# Nanobody mutations against a Citrobacter LuxR-related regulator

Target, a LuxR C-terminal-related transcriptional regulator from Citrobacter: MSGNESVTVMDSQRYPKVTLNVSISPWVADVLNKKEYMVLEFLLIGFNVKTISDIQRGNIKTISSRKMSIYRKLSIISDTTLYRDLLEQNAIVLSKLDI

Starting nanobody, numbered sequentially: QVQLQESGGGLVQAGGSLRLSCAASGSNFRIYFMGWYRQAPGKEREQVAGISRSGATEYADSVKGRFTISRDNDTVYLQMNSLKPEDTAVYYCAAVARDRSGDGPVILYWGQGTQVTVSS

This is the structural model for those sequences.
């Protein structure tokens, strides 16, 4: 059996080159349910709803609804303000990337 | 490139247990997520469980309370308890990863699959 016979190349246009780790503050787990929390982790990597639905093998409408719920619960205004809004609330913390 | 190697599949009686493992090799990648997926004959591949780099987990409703995903570095495990014939499928490991060295794409890598057969 060969090793990597199957891969899916994902759109990485929104994935920034980062030298920092992003950590979600512990209180966020009290606000989001487990499914929303996982979606937030994917959003922070830069994935869009379509990509997240491919990973989770889920309905796009369900993923979109979770994203909107996250944005509402964490007062995120838009995709472009995601990091700013989370930082201002201390919902995420940046640290140096371990090499 | 990342290579994923599954192990632990096999034949088991209903009510029994199996533990799947999947090791990712290719240490120049950052892995954001690893998961277990399964595909029964004639059905679409479905997610069984997933675990993020931070340790957050998710499960398909059909396996909650019976299956547990865990991770040790770049190795992911699926503990499967109280197995049912309906759990019979090829189980695939997958990893979402990016090359540490650049702005290359994020890629979803798949393992070759391991057969799990649950007999009554």
């Amino acid at each position: 059996m060969s090793g990597n016979e199957s891969v899916t190349v994902m759109d990485s246009q929104r994935y920034p080159k980062v030298t920092l780790n992003v950590s979600i503050s512990p209180w966020v787990a009290d606000v989001l349910n487990k499914k929303e929390y996982m979606v937030l982790e994917f959003l922070l990597i830069g994935f869009n709803v379509k990509t997240i639905s491919d990973i989770q093998r889920g309905n796009i409408k369900t993923i979109s609804s979770r994203k909107m719920s996250i944005y509402r619960k964490l007062s995120i205004i838009s995709d472009t303000t995601l990091y700013r809004d989370l930082l201002e609330q201390n919902a995420i913390v940046l640290s140096k990337l371990d090499i | 490139q990342v290579q994923l190697q599954e192990s632990g599949g096999g034949l088991v009686q209903a009510g029994g247990s199996l533990r799947l493992s999947c090791a990712a090799s290719g240490s120049n990648f950052r892995i954001y997520f690893m998961g277990w997926y399964r595909q029964a004959p004639g059905k679409e591949r479905e997610q069984v469980a997933g675990i993020s780099r931070s340790g957050a987990t998710e499960y398909a409703d059909s396996v909650k309370g019976r299956f547990t995903i865990s991770r040790d570095n770049d190795t992911v495990y699926l503990q499967m308890n109280s197995l049912k014939p309906e759990d019979t499928a090829v189980y695939y490991c997958a990893a979402v990863a990016r090359d540490r060295s650049g702005d290359g794409p994020v890629i979803l890598y798949w393992g070759q699959g391991t057969q799990v057969t649950v007999s009554s």

All structures and binding effects here are computed, and only experiments could confirm them.

Mutant 1. With the starting nanobody as the reference, what does Tyr32→Lys + Gly50→Met + Val106→Met + Leu108→Phe do? Prediction: affinity decreases, and the binder docks differently. In CDR1, position 32 loses its packing on target Ile45, while Met50 in CDR2 reaches Phe47. In CDR3, position 106 leaves target Tyr15 and Phe47 for Val22, Glu41, Leu44 and Ile45, and position 108 trades Thr8 and Met10 for Val22 and Ile45. The new contacts apparently do not repay the losses.

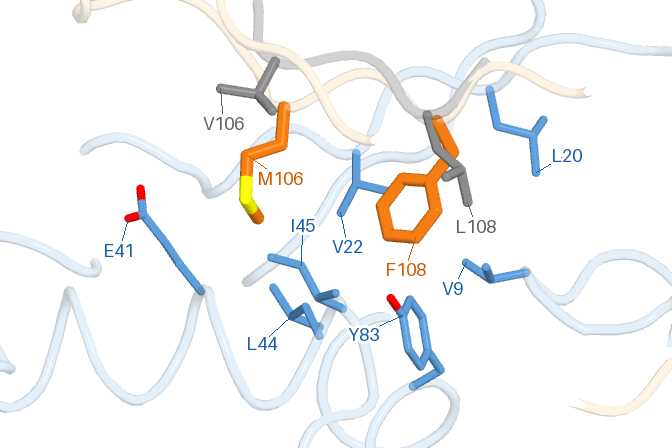
Leu108→Phe and Val106→Met near target Val22, Glu41, Leu44 and Ile45, with the old binder overlaid on the new pose (old side chains gray, new ones orange, target residues blue). Here and below, any dashes link polar atoms that lie close in one sampled model; the text follows the consensus of the predictions, so the two can differ.

Mutant 2. How does Tyr32→Phe + Ser52→Asn + Arg98→Gln + Val106→Arg compare? Prediction: it ranks far lower, with no reliable pose. In the reference, Ser52 in CDR2 hydrogen-bonds to target Glu41, Arg98 in CDR3 bonds to the Pro16 backbone, and Val106 rests against Tyr15 and Phe47. A charge may suit that aromatic patch poorly, but no mutation is isolated.

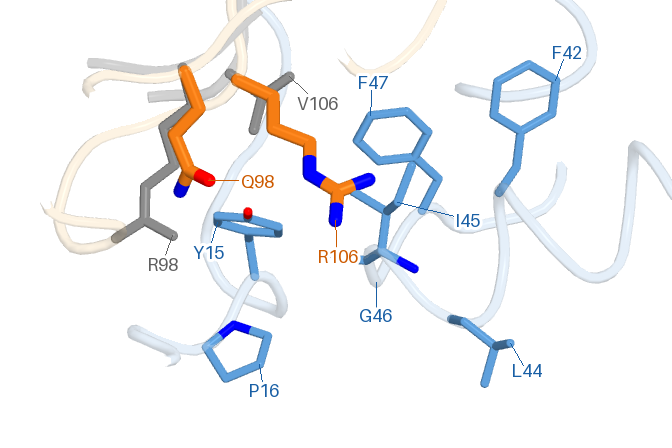
Val106→Arg and Arg98→Gln near target Tyr15, Pro16 and Phe47, overlaid on the reference pose.

Mutant 3. What follows from Ser54→Arg + Glu58→Met + Arg98→Trp + Tyr109→Leu? Prediction: affinity falls sharply, and the docking is uncertain. The original residues hydrogen-bond to target Glu41, Gln56 and Pro16 and pack on Val7, respectively. Methionine cannot reproduce the bond from Glu58, one of several possible causes.

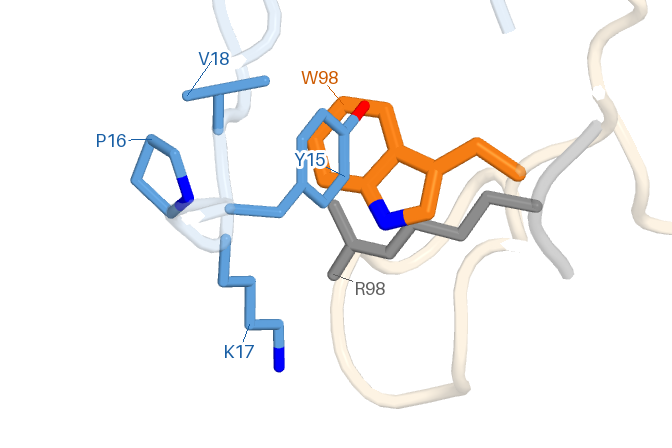
Arg98→Trp near target Tyr15, Pro16 and Lys17, overlaid on the reference pose.

Mutant 4. Where does Tyr32→Leu + Ala56→Thr + Glu58→Asn + Arg98→Gln rank? Prediction: much lower, without a dependable pose. In the reference, Ala56 in CDR2 touches target Tyr37, and Glu58 lies against Met38 and Gln56. Shortening Glu58 could cost those contacts, although the Ile45 and Pro16 contacts are also at stake.

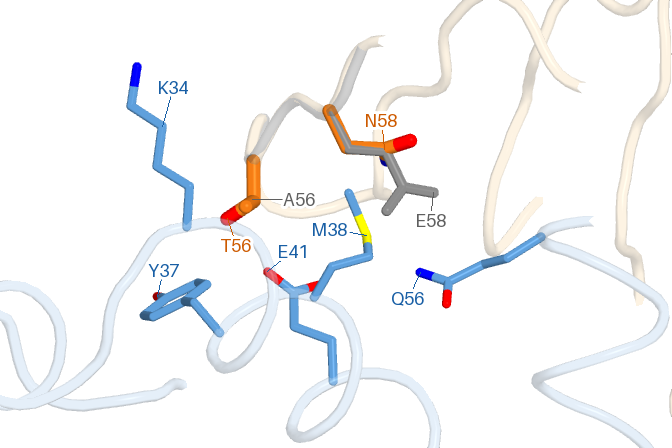
Glu58→Asn and Ala56→Thr near target Tyr37, Met38 and Gln56, overlaid on the reference pose.

Mutant 5. What is the effect of Ser52→Lys? Prediction: it is expected to reduce affinity greatly, and no clear pose emerges. Ser52 fits against target Met38 while hydrogen-bonding to Glu41. Lysine could in principle pair with that glutamate, but it is probably too long for a site so close to the helix.

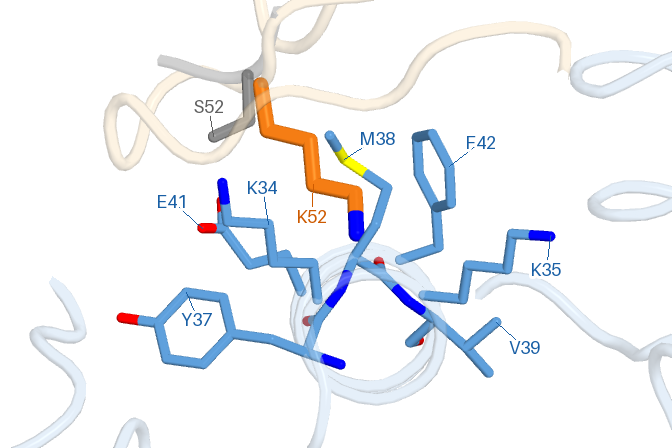
Ser52→Lys near target Met38 and Glu41, overlaid on the reference pose.

Mutant 6. How does Gly102→Asn fare? Prediction: affinity is essentially unchanged, and the reference stays. Neither residue makes a lasting target contact from this CDR3 position, which may explain the tolerance.

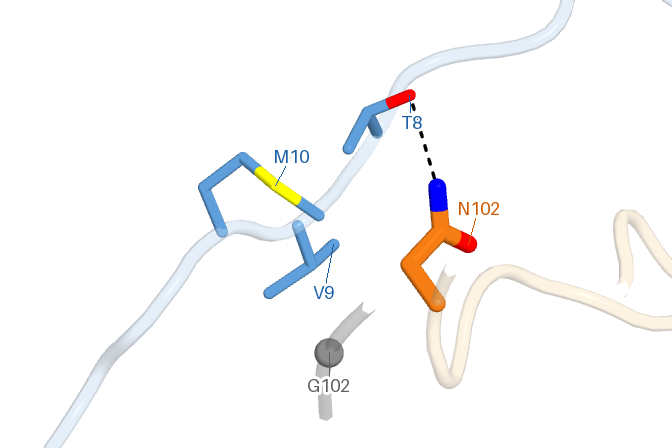
Gly102→Asn with target Thr8, Val9 and Met10.

Mutant 7. What does Tyr32→Phe do by itself? Prediction: it impairs binding in the model. Both rings pack on target Ile45, so local contacts do not explain the drop. In the framework, Trp110 gains contact with target Arg57, while binder Arg45 loses its backbone hydrogen bond to that arginine and sits near its like charge.

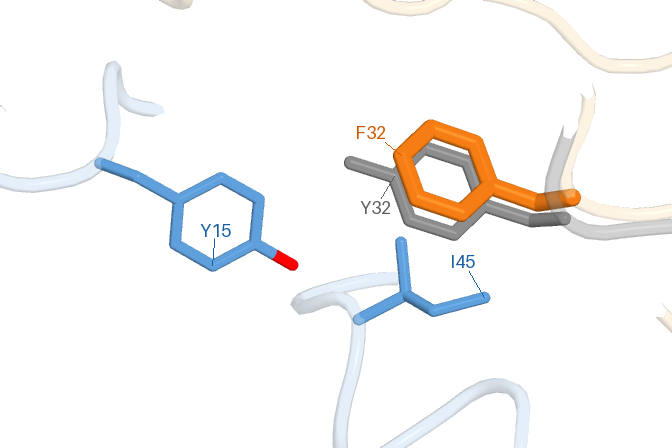
Tyr32→Phe with target Tyr15 and Ile45.

Mutant 8. What happens with Arg98→Phe? Prediction: it ranks far lower and cannot be placed reliably. Phenylalanine has no side-chain donor to replace the hydrogen bond to the target's Pro16 backbone. The mutants carrying glutamine or tryptophan here also fall steeply, suggesting that arginine's reach or charge matters in this reference.

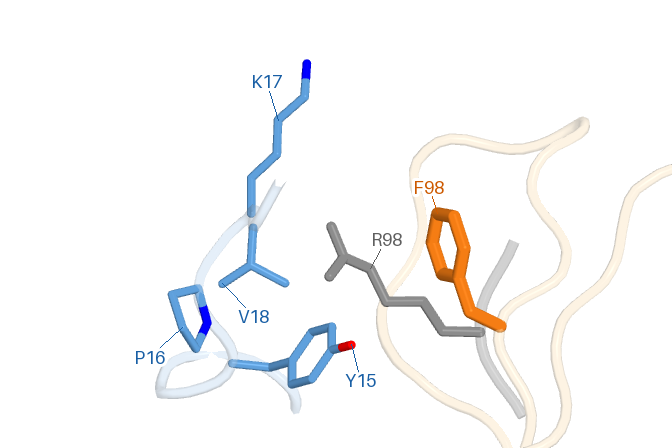
Arg98→Phe near target Pro16 and Lys17, overlaid on the reference pose.

Mutant 9. How does Arg30→Tyr + Tyr32→Ile + Val96→Ile + Gly104→Asp compare? Prediction: affinity decreases steeply, leaving the pose unresolved. In the reference, Arg30 only grazes the target and Gly104 has no regular partner, whereas Tyr32 covers target Ile45 and Val96 in CDR3 meets Phe47 and Ile55. Reshaping that hydrophobic fit is a plausible but unproven cause.

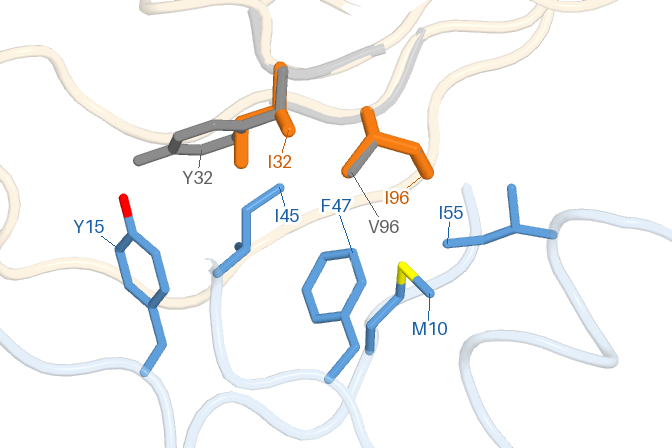
Val96→Ile and Tyr32→Ile near target Ile45, Phe47 and Ile55, overlaid on the reference pose.

Mutant 10. What follows from Phe29→Leu + Ala56→Thr + Gly102→Asn + Asp103→Tyr? Prediction: affinity increases, the pose shifts, and this mutant becomes the reference. Thr56 keeps alanine's contact with target Tyr37, adds Met38 and hydrogen-bonds to Glu41, as suits a side chain with both a methyl and a hydroxyl. Position 103 goes from brushing Lys17 to brushing Pro16, while 29 and 102 still lack steady contacts. Thr56 is a plausible contributor, but it is not tested alone.

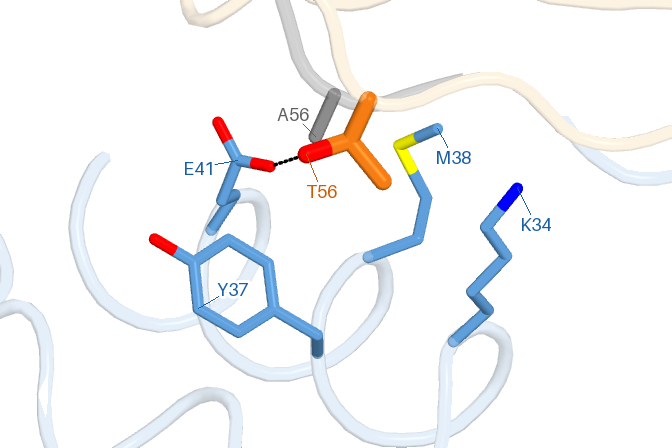
Ala56→Thr with target Tyr37, Met38 and Glu41.

Mutant 11. Where does Phe33→Leu + Asn102→Glu + Val106→Pro + Leu108→Ala rank? Prediction: far below the new reference, with no trustworthy pose. Before mutation, Phe33 in CDR1 packs on target Met38, Phe42 and Ile55, and Val106 on Ile45 and Phe47; the other two contribute little contact. Leucine may fill the ring's space poorly, and proline may distort CDR3.

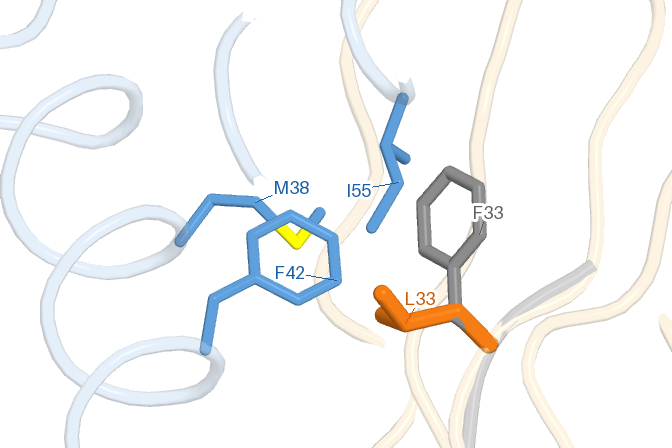
Phe33→Leu near target Met38, Phe42 and Ile55, overlaid on the reference pose.

Mutant 12. What is the effect of Asn102→Ile? Prediction: it ranks about level despite a shifted pose, so Asn102 stays. Like glycine and asparagine, isoleucine finds no consistent target partner, leaving its hydrophobic surface apparently unused.

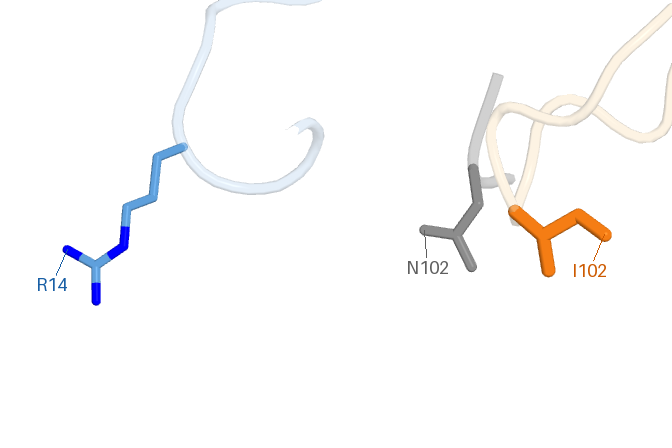
Asn102→Ile with target Arg14.

Mutant 13. How does Gly50→Ile fare? Prediction: it is expected to enhance affinity and is carried forward. Glycine makes no stable contact, whereas isoleucine packs on target Met38, probably filling a gap beside the helix. Binder Phe33 trades Ile55 for Glu41 and Ile45, and Glu58 gains a salt bridge to Lys35, while the Ser52 contact with Met38 and the Thr56 bond to Glu41 drop out. Methionine at 50, in mutant 1, comes with other mutations and another pose, so it is no direct comparison.

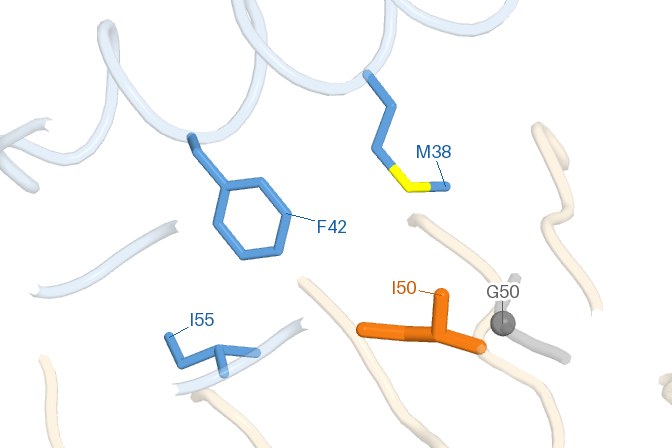
Gly50→Ile with target Met38, Phe42 and Ile55.

Mutant 14. What does Phe33→Ser do? Prediction: affinity drops sharply, and the model finds no convincing pose. The reference ring lies against target Met38, Glu41, Phe42 and Ile45. Small, polar serine would presumably leave this largely hydrophobic helix face uncovered.

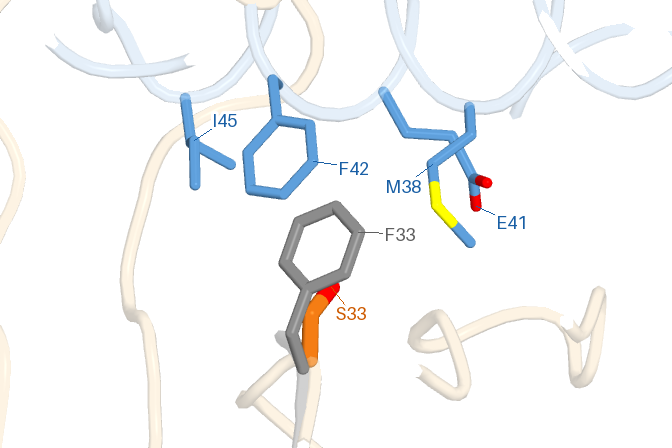
Phe33→Ser near target Met38, Glu41, Phe42 and Ile45, overlaid on the reference pose.

Mutant 15. What happens with Phe33→Tyr? Prediction: it ranks much lower, again with uncertain docking. Tyrosine keeps the ring, but its hydroxyl may be crowded or buried without a partner near target Met38 and Phe42. Together with the serine and leucine mutants, this suggests a site closely matched to phenylalanine.

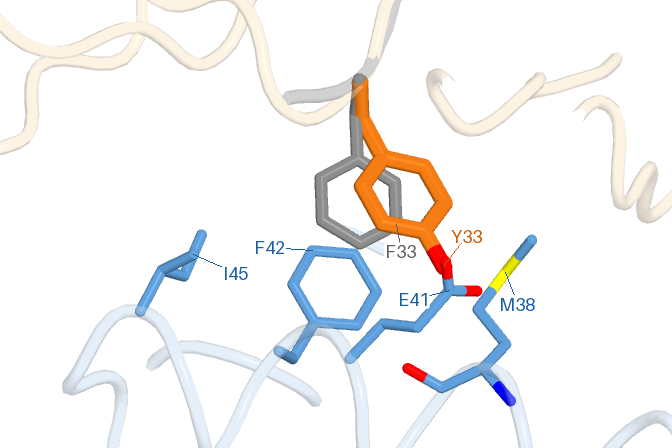
Phe33→Tyr near target Met38, Glu41, Phe42 and Ile45, overlaid on the reference pose.

Mutant 16. How does Arg30→Ile compare? Prediction: it improves modelled binding and becomes the reference. In CDR1, Arg30 hydrogen-bonds to target Asn21 and packs on Leu97; isoleucine keeps Leu97 and adds Thr19. Binder Arg53 takes over the Asn21 bond, and Arg100 gains one to the Asp98 backbone. The benefit may come from extra nonpolar packing while other residues supply the polar contacts.

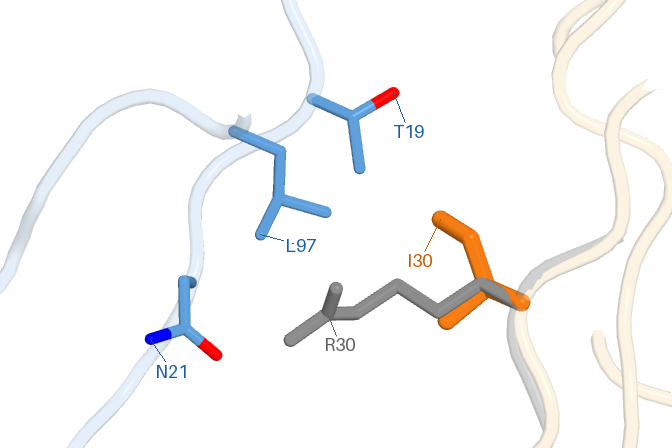
Arg30→Ile with target Thr19, Asn21 and Leu97.

The best design is mutant 16, which carries Phe29→Leu + Arg30→Ile + Gly50→Ile + Ala56→Thr + Gly102→Asn + Asp103→Tyr. Its predicted affinity is far above that of the start, and its interface is modelled with confidence.

Final sequence: QVQLQESGGGLVQAGGSLRLSCAASGSNLIIYFMGWYRQAPGKEREQVAIISRSGTTEYADSVKGRFTISRDNDTVYLQMNSLKPEDTAVYYCAAVARDRSNYGPVILYWGQGTQVTVSS

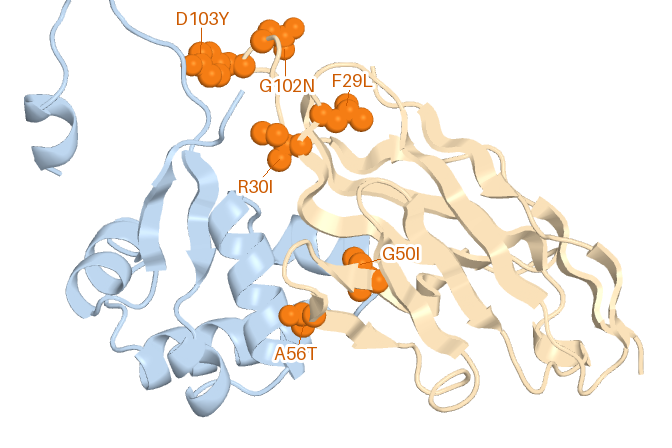
The final complex, with the target pale blue, the binder pale orange and side chains that differ from the start as orange spheres.

The predictions favor close hydrophobic packing on the target helix bearing Met38, Phe42 and Ile45, supplied by binder Phe33, Ile50 and Tyr32. Beside it, Val96 and Val106 cover target Phe47, and Ile30 meets Thr19 and Leu97.

Around this core, the favored design offers small hydroxyl side chains to target Glu41: Ser52, Ser54 and Thr56 all hydrogen-bond to it in the final model. Binder Glu58 pairs with target Lys35 and Arg66 and bonds to Gln56. At the edges, binder Tyr37, Tyr103 and Arg100 bond to the target backbone at Ile55, Val18 and Asp98, and Arg53 bonds to Asn21.

The predictions argue against serine or tyrosine at binder position 33, lysine at 52 and phenylalanine at 32. They also disfavor replacing Arg98, though that is tested only in the starting design and its Pro16 bond is absent from the final model. Position 102 gains nothing from the residues tried. Mutations predicted to help add packing while leaving Tyr32, Phe33, Ser52 and Glu58 in place.